The target was a surface antigen domain-containing protein from Tianweitania, possibly represented here by a single domain.

Target sequence: MSKADDVSVTTASIAGGQPADTQMISDQSTIRNAVSQADLSTLDQTGMAWTNDETGSRGAISSISEYADSGATCRKFVVSRESYNGVSLYDGDACLVNGRDWKMRAFKSM

Starting binder, a helical minibinder of 89 residues: QDLKEILRIIKRIVKIVLKAKKKGKIDFKKIFEEIKDEVKELIRLFKESGGMGPFQALILIATYFRQDGMDKPFLRAFKNFFTKILKQQ

Modelled complex:
Amino acid sequence: MSKADDVSVTTASIAGGQPADTQMISDQSTIRNAVSQADLSTLDQTGMAWTNDETGSRGAISSISEYADSGATCRKFVVSRESYNGVSLYDGDACLVNGRDWKMRAFKSM
Amino acid sequence: QDLKEILRIIKRIVKIVLKAKKKGKIDFKKIFEEIKDEVKELIRLFKESGGMGPFQALILIATYFRQDGMDKPFLRAFKNFFTKILKQQ
Repeated sequence: MSKADDVSVTTASIAGGQPADTQMISDQSTIRNAVSQADLSTLDQTGMAWTNDETGSRGAISSISEYADSGATCRKFVVSRESYNGVSLYDGDACLVNGRDWKMRAFKSM
Repeated sequence: QDLKEILRIIKRIVKIVLKAKKKGKIDFKKIFEEIKDEVKELIRLFKESGGMGPFQALILIATYFRQDGMDKPFLRAFKNFFTKILKQQ
């Protein structure tokens, strides 16, 4: 069969190709939001799941602990992330700023 | 979900890994073969609990390994081993 007729991979193969940094930024926002909204009084040692429909990534968050740092409320946690690049584990730290907004302060490979 | 049973299995897995570490012979392939059945059982228990169970099991085990002093190369190898088992099931 002619390979020229199968050049249909052109536009379609590009349509879903977001840069890895963009997908990571989106996943970190999803994880940060899940951590900030978590009710620590109801979580057990198994933690909670997260999904990001924008990227198709998913995983779990656990070991969330809350602490104060220079007057800011912060949460540190561990997270697994399955993305199109495979599965990775991370340490994370997010802090409440301006009394309203949570910011991811650290997100490092475990 | 039965948290007691999950923790019991994880403690067995961690104990096997710590024994291998104390012997000074850290052969990842041997260690993973020794814990393979326990890892499979843990995945099954988490799946029976529903949701994103396997990823919860993965991060929970990895957290215990790190608390007991396993380094990043071991954690990465374990993550790859776990993912391989998950794909087989």

The site lay across the target's strands, including Arg58 to Ser62, Val78 to Ser80 and Val87 to Leu89, with Gln45, Thr46 and Met110 in flanking loops. All structures and binding effects here were computed, not measured. Each variant carried replacements in the binder and was compared with the parent sequence, the best design up to then.

## Variant 1

With alanine in place of Pro54 and asparagine in place of Asp68, the interface was predicted to bind better. Neither helix 3 position touched the target steadily, before or after, so any benefit was presumably indirect, although binder Leu3 gained contact with target Asp44. This became the parent sequence.

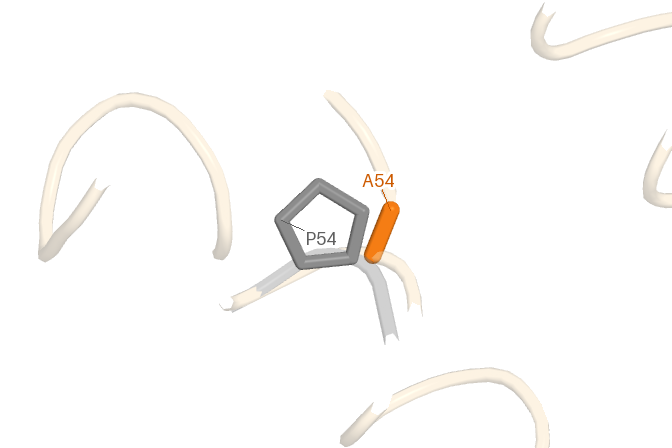
Alanine in place of Pro54, with the old side chain gray and the new orange; target residues, blue in close-ups, are too distant to appear. The close-ups each come from a single predicted structure, whose polar contacts are dashed; the description keeps to bonds found in a majority of the models.

## Variant 2

With phenylalanine in place of Met52, tyrosine in place of Gln56, serine in place of Lys72 and isoleucine in place of Lys79, expected binding was far weaker. Both lysines had hydrogen-bonded to the target backbone, at Ser109 and Val87, which their replacements did not. Binder Phe55 also lost its backbone bond to target Ser80.

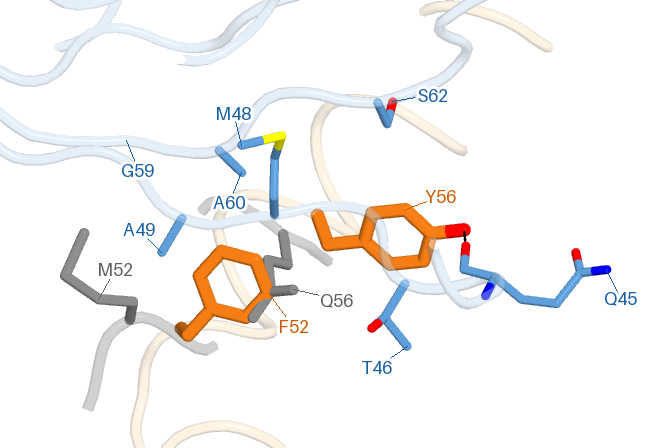
Phe52 and Tyr56 near target Gln45, Thr46, Met48 and Ala49.

## Variant 3

Phenylalanine in place of Leu3 and isoleucine in place of Phe55 sharply lowered the predicted affinity. Ile55 kept the backbone bond to target Ser80 but no longer reached target Arg58. Its branching close to the backbone may have fitted poorly here, though the helix 1 replacement could also have mattered.

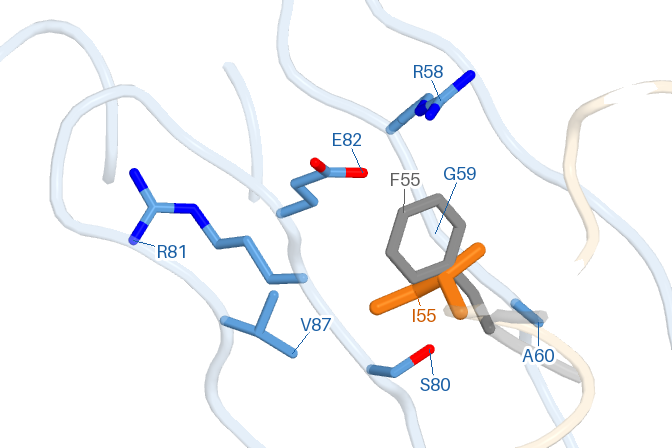
Ile55 near target Arg58, Gly59, Ser80 and Glu82.

## Variant 4

With leucine in place of Met52, glutamine in place of Leu60, phenylalanine in place of Ala62 and isoleucine in place of Leu75, the modelled interface bound much worse. The binder shifted, perhaps to accommodate Phe62 against target Leu89 and Met110. Its loop residue 52 lost target Thr51 and Arg58, and residue 60 lost target Thr46.

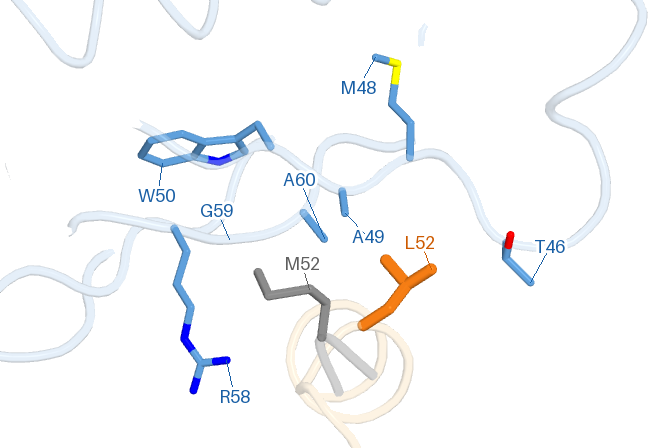
Leu52 near target Ala49 and Arg58.

## Variant 5

With tyrosine in place of Leu7, glutamate in place of Met52, serine in place of Gln56 and methionine in place of Leu58, expected binding fell far below the parent's. No reliable binding arrangement emerged. All four original residues had touched the target, leaving the cause unresolved.

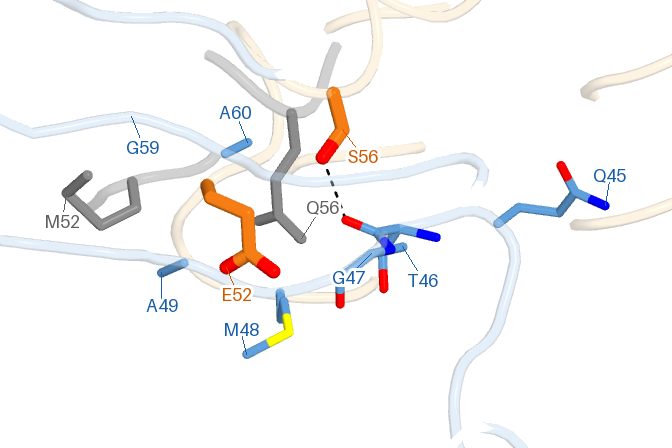
Glu52 and Ser56 near target Thr46, Ala49 and Ala60.

## Variant 6

With alanine in place of Phe55, leucine in place of Ile59 and asparagine in place of Leu60, the predicted affinity improved. Ala55 gave up the ring's packing but retained the backbone bond to target Ser80. Leu59 left target Met110 and spread across target Ala60, Ile61 and Ser62, keeping Val78, Val79 and Leu89. Asn60 added a hydrogen bond to the backbone of target Thr46. Less bulk may have let helix 3 settle against the strands. All three were carried forward.

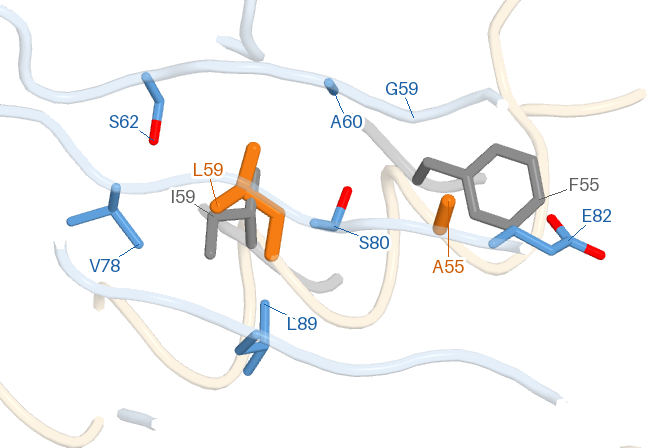
Leu59 and Ala55 near target Ala60, Val78, Ser80 and Leu89.

## Variant 7

With isoleucine in place of Ala55 and tyrosine in place of each of Leu59, Arg66 and Phe82, binding was predicted to be much worse. The binder could not be placed reliably. Larger side chains may have crowded the center, and tyrosine could not reproduce Arg66's salt bridge with target Asp91.

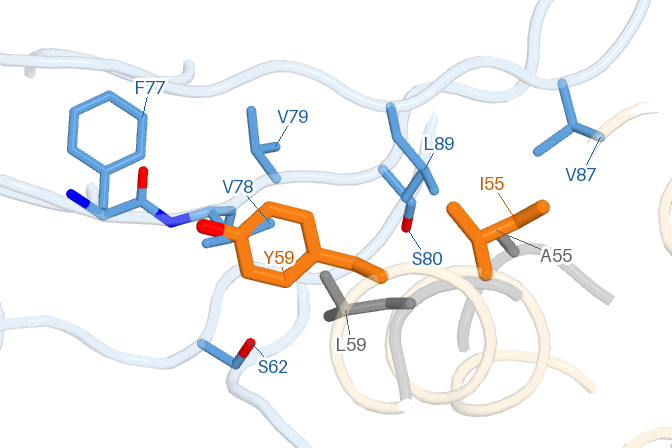
Tyr59 and Ile55, laid onto the earlier design's pose, near target Val78, Ser80 and Leu89.

## Variant 8

Glycine in place of Ala55, methionine in place of Leu59 and phenylalanine in place of Lys79 left expected binding far weaker. The binder's position became uncertain. Glycine tends to loosen helices, and flexible methionine may have fitted the central patch less snugly than leucine.

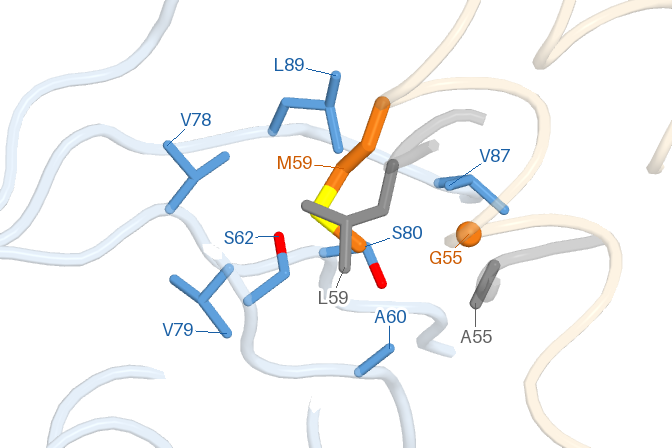
Met59 and Gly55 near target Ala60, Val78 and Ser80.

## Variant 9

With tyrosine in place of Phe46 and glutamine in place of Lys72, the computed affinity declined steeply. Gln72 still lay against target Met110 and gained a bond to its backbone. However, Tyr46 in helix 2 lost contact with target Thr46, and binder Gln56 and Asn60 each lost a hydrogen bond to it, suggesting that this edge had loosened.

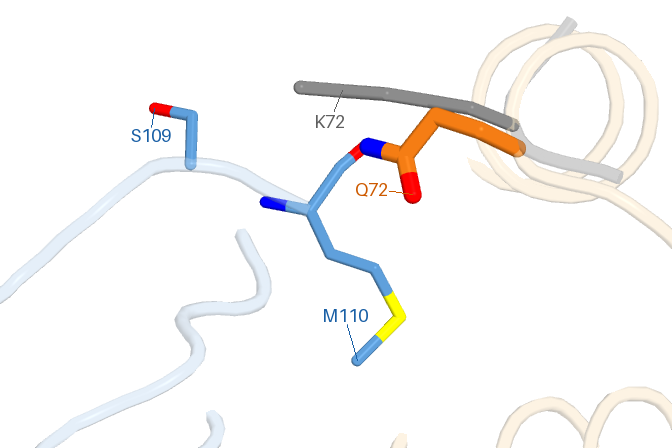
Gln72 beside target Ser109 and Met110.

## Variant 10

With tryptophan in place of Leu58 and arginine in place of Phe82, the interface was predicted to bind far worse. No dependable arrangement was found. Both original residues had covered target Val87, a nonpolar spot that may tolerate neither so large a ring nor a charge.

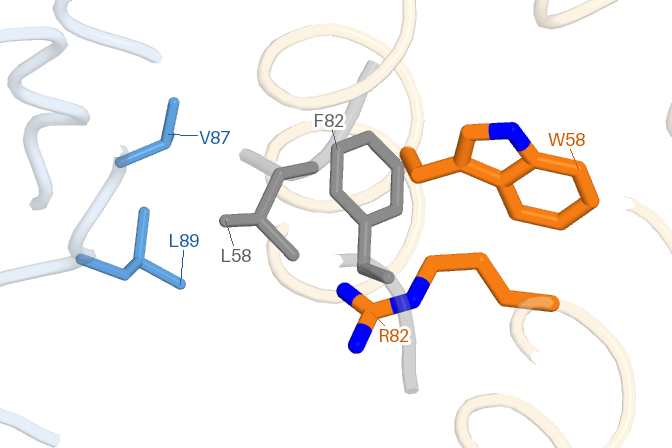
Trp58 and Arg82 near target Val87 and Leu89.

## Variant 11

With leucine in place of Asn60 and valine in place of Thr63, expected binding was weaker than the parent's. Position 63 remained marginal. Leucine could not make asparagine's hydrogen bond to target Thr46, and binder Gln56 lost its bonds there too, suggesting that this loop suited an amide at position 60.

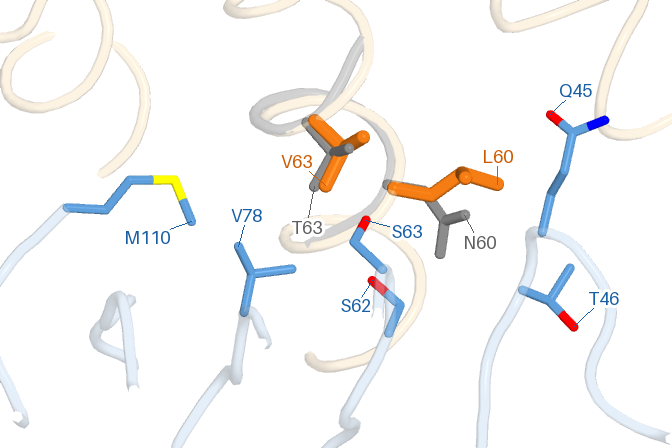
Val63 and Leu60 near target Thr46, Ser62 and Val78.

## Variant 12

With aspartate in place of Gly51, asparagine in place of Gln56 and tryptophan in place of Thr83, the predicted affinity dropped sharply. Asn56, one carbon shorter, no longer hydrogen-bonded to target Thr46, and binder Met52 lost target Arg58 and Gly59. Trp83's new packing on target Gly86 and Val87 apparently did not compensate.

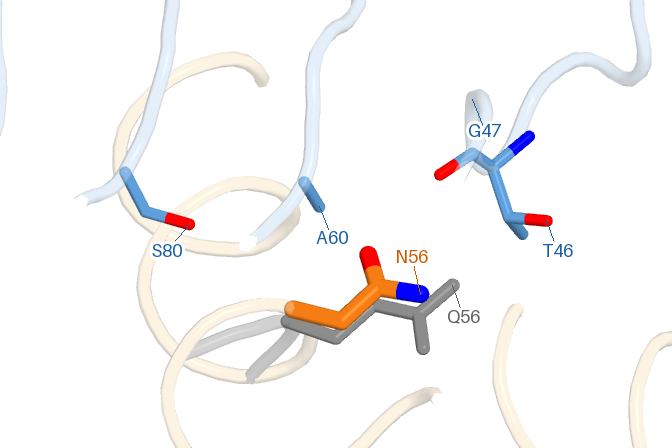
Asn56 near target Thr46, Gly47 and Ala60.

## Variant 13

With leucine in place of Ile6 and tryptophan in place of both Leu59 and Lys72, the modelled interface bound much worse. The binder found no convincing position. Leu59 had fitted closely against the target's strands, so crowding by tryptophan was a plausible cause.

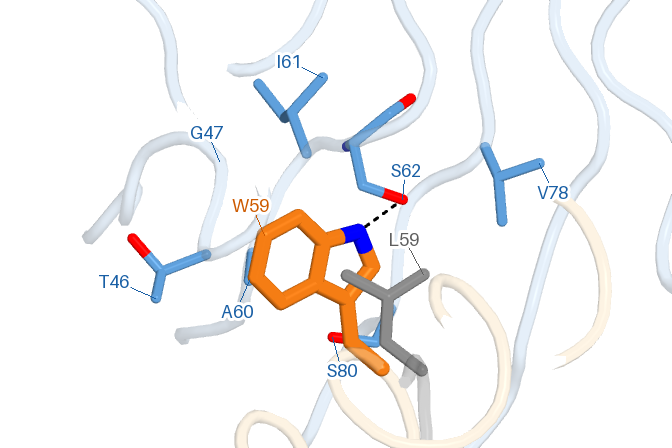
Trp59 near target Ala60, Ser62 and Val78.

## Variant 14

With tryptophan in place of Phe46, isoleucine in place of Ala55, phenylalanine in place of Leu58 and histidine in place of Phe82, expected binding was far weaker. The model gave no trustworthy contacts. Three interface residues had grown, and Ile55 had again accompanied a large predicted loss.

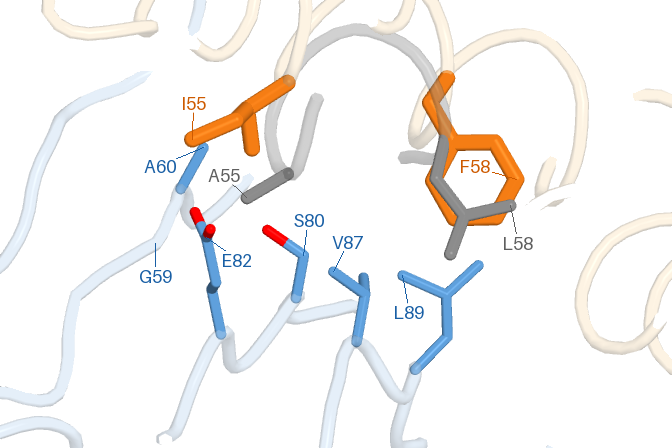
Ile55 and Phe58 near target Gly59, Ser80, Val87 and Leu89.

## Variant 15

With tyrosine in place of Gln56, glycine in place of Ala62, leucine in place of Phe65 and asparagine in place of Thr83, the predicted affinity improved. Tyr56 traded hydrogen bonds with target Thr46 for one to the backbone of target Ala49, while its ring covered target Thr46, Gly47 and Ala60. Asn83 in helix 4 bonded to the backbone of target Val87. Gly62 only grazed the target, and Leu65 made no steady contact. Tyr56 had fared poorly in variant 2, so its surroundings probably mattered. This became the parent sequence.

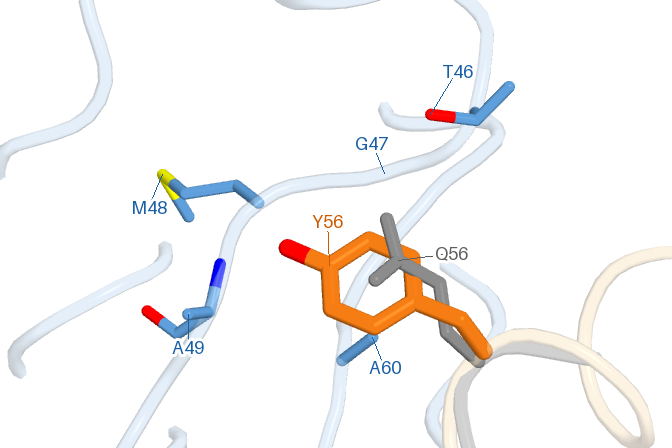
Tyr56 near target Thr46, Gly47, Ala49 and Ala60.

## Variant 16

With threonine in place of Leu3 and aspartate in place of Asn60, binding was predicted to be worse. Leu3 had hardly touched the target. Aspartate lacks asparagine's hydrogen-bond donor, which may explain why residue 60 lost target Thr46, as did binder Phe46 and Tyr56.

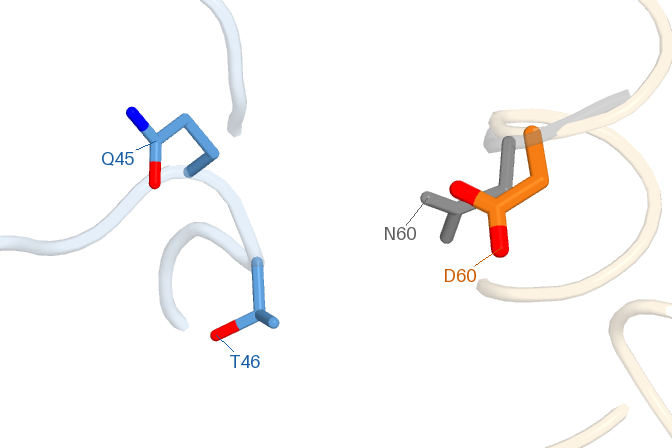
Asp60 near target Gln45 and Thr46.

## Variant 17

With aspartate in place of Gly51, lysine in place of Tyr56, phenylalanine in place of Leu58 and isoleucine in place of Leu59, expected binding was weaker. Phe58 and Ile59 kept the same partners. Lys56 formed a salt bridge with target Asp44 and a bond to the backbone of target Gly47, but these may not have made up for the ring's packing.

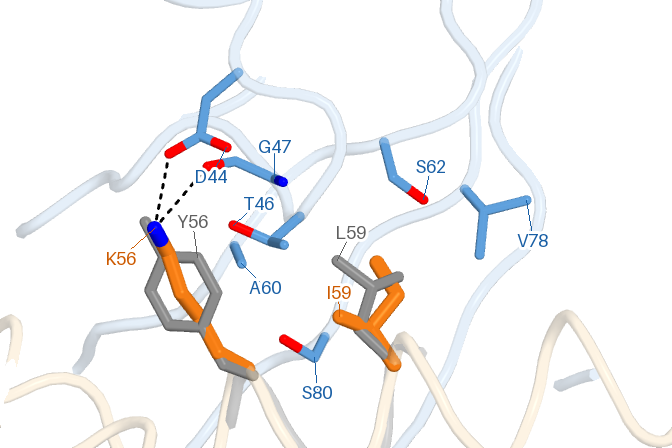
Ile59 and Lys56 near target Asp44, Gly47, Ala60 and Val78.

## Variant 18

With tyrosine in place of Leu7, phenylalanine in place of Leu75 and aspartate in place of Lys79, the computed affinity declined greatly. No reliable arrangement emerged. Leu75 and Lys79 had rested on target Met110 and Ser88, so added bulk or reversed charge may have unseated helix 4.

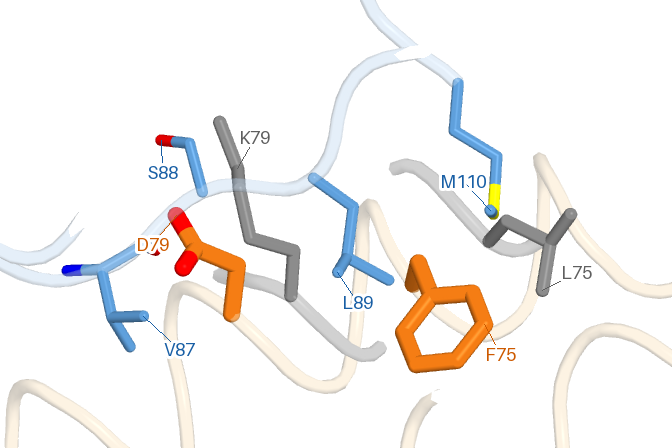
Asp79 and Phe75, laid onto the earlier design's pose, near target Ser88, Leu89 and Met110.

## What the predictions favored

Variant 15, which also carried the replacements from variants 1 and 6, was the best design. It was confidently placed on the target and predicted to bind far better than the start.

Final sequence: QDLKEILRIIKRIVKIVLKAKKKGKIDFKKIFEEIKDEVKELIRLFKESGGMGAAYALLNIGTYLRQNGMDKPFLRAFKNFFNKILKQQ

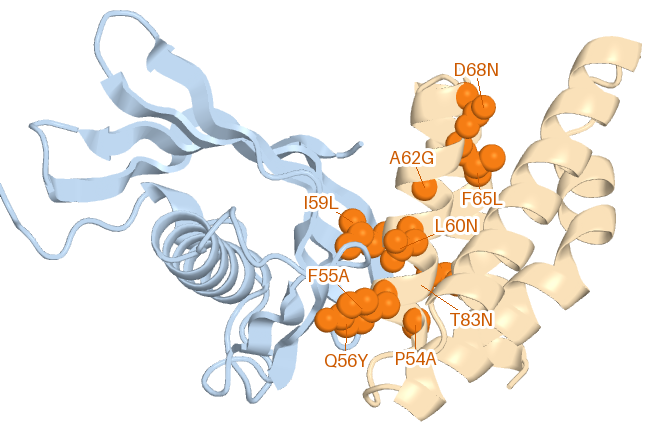
The final complex, with the target pale blue, the binder pale orange and the replaced side chains as orange spheres.

Replacements always came in groups, so individual preferences remain inferences. The predictions favored a compact center on binder helix 3: alanine at 55, its backbone bonded to target Ser80, and leucines at 58 and 59 over target Val87, Leu89 and Val78. Around target Thr46, they favored phenylalanine at 46, tyrosine at 56 and a hydrogen-bonding amide at 60, with Met52 reaching target Ala49 and Arg58.

Elsewhere, the best design paired its Arg66 with target Asp91, laid Lys72 and Leu75 against target Met110 and Lys79 against target Ser88, and met target Val87 with Phe82 and Asn83. The predictions argued against isoleucine or glycine at binder position 55, large rings at 58 and 59, and replacements that cost hydrogen bonds to the target backbone without supplying new ones.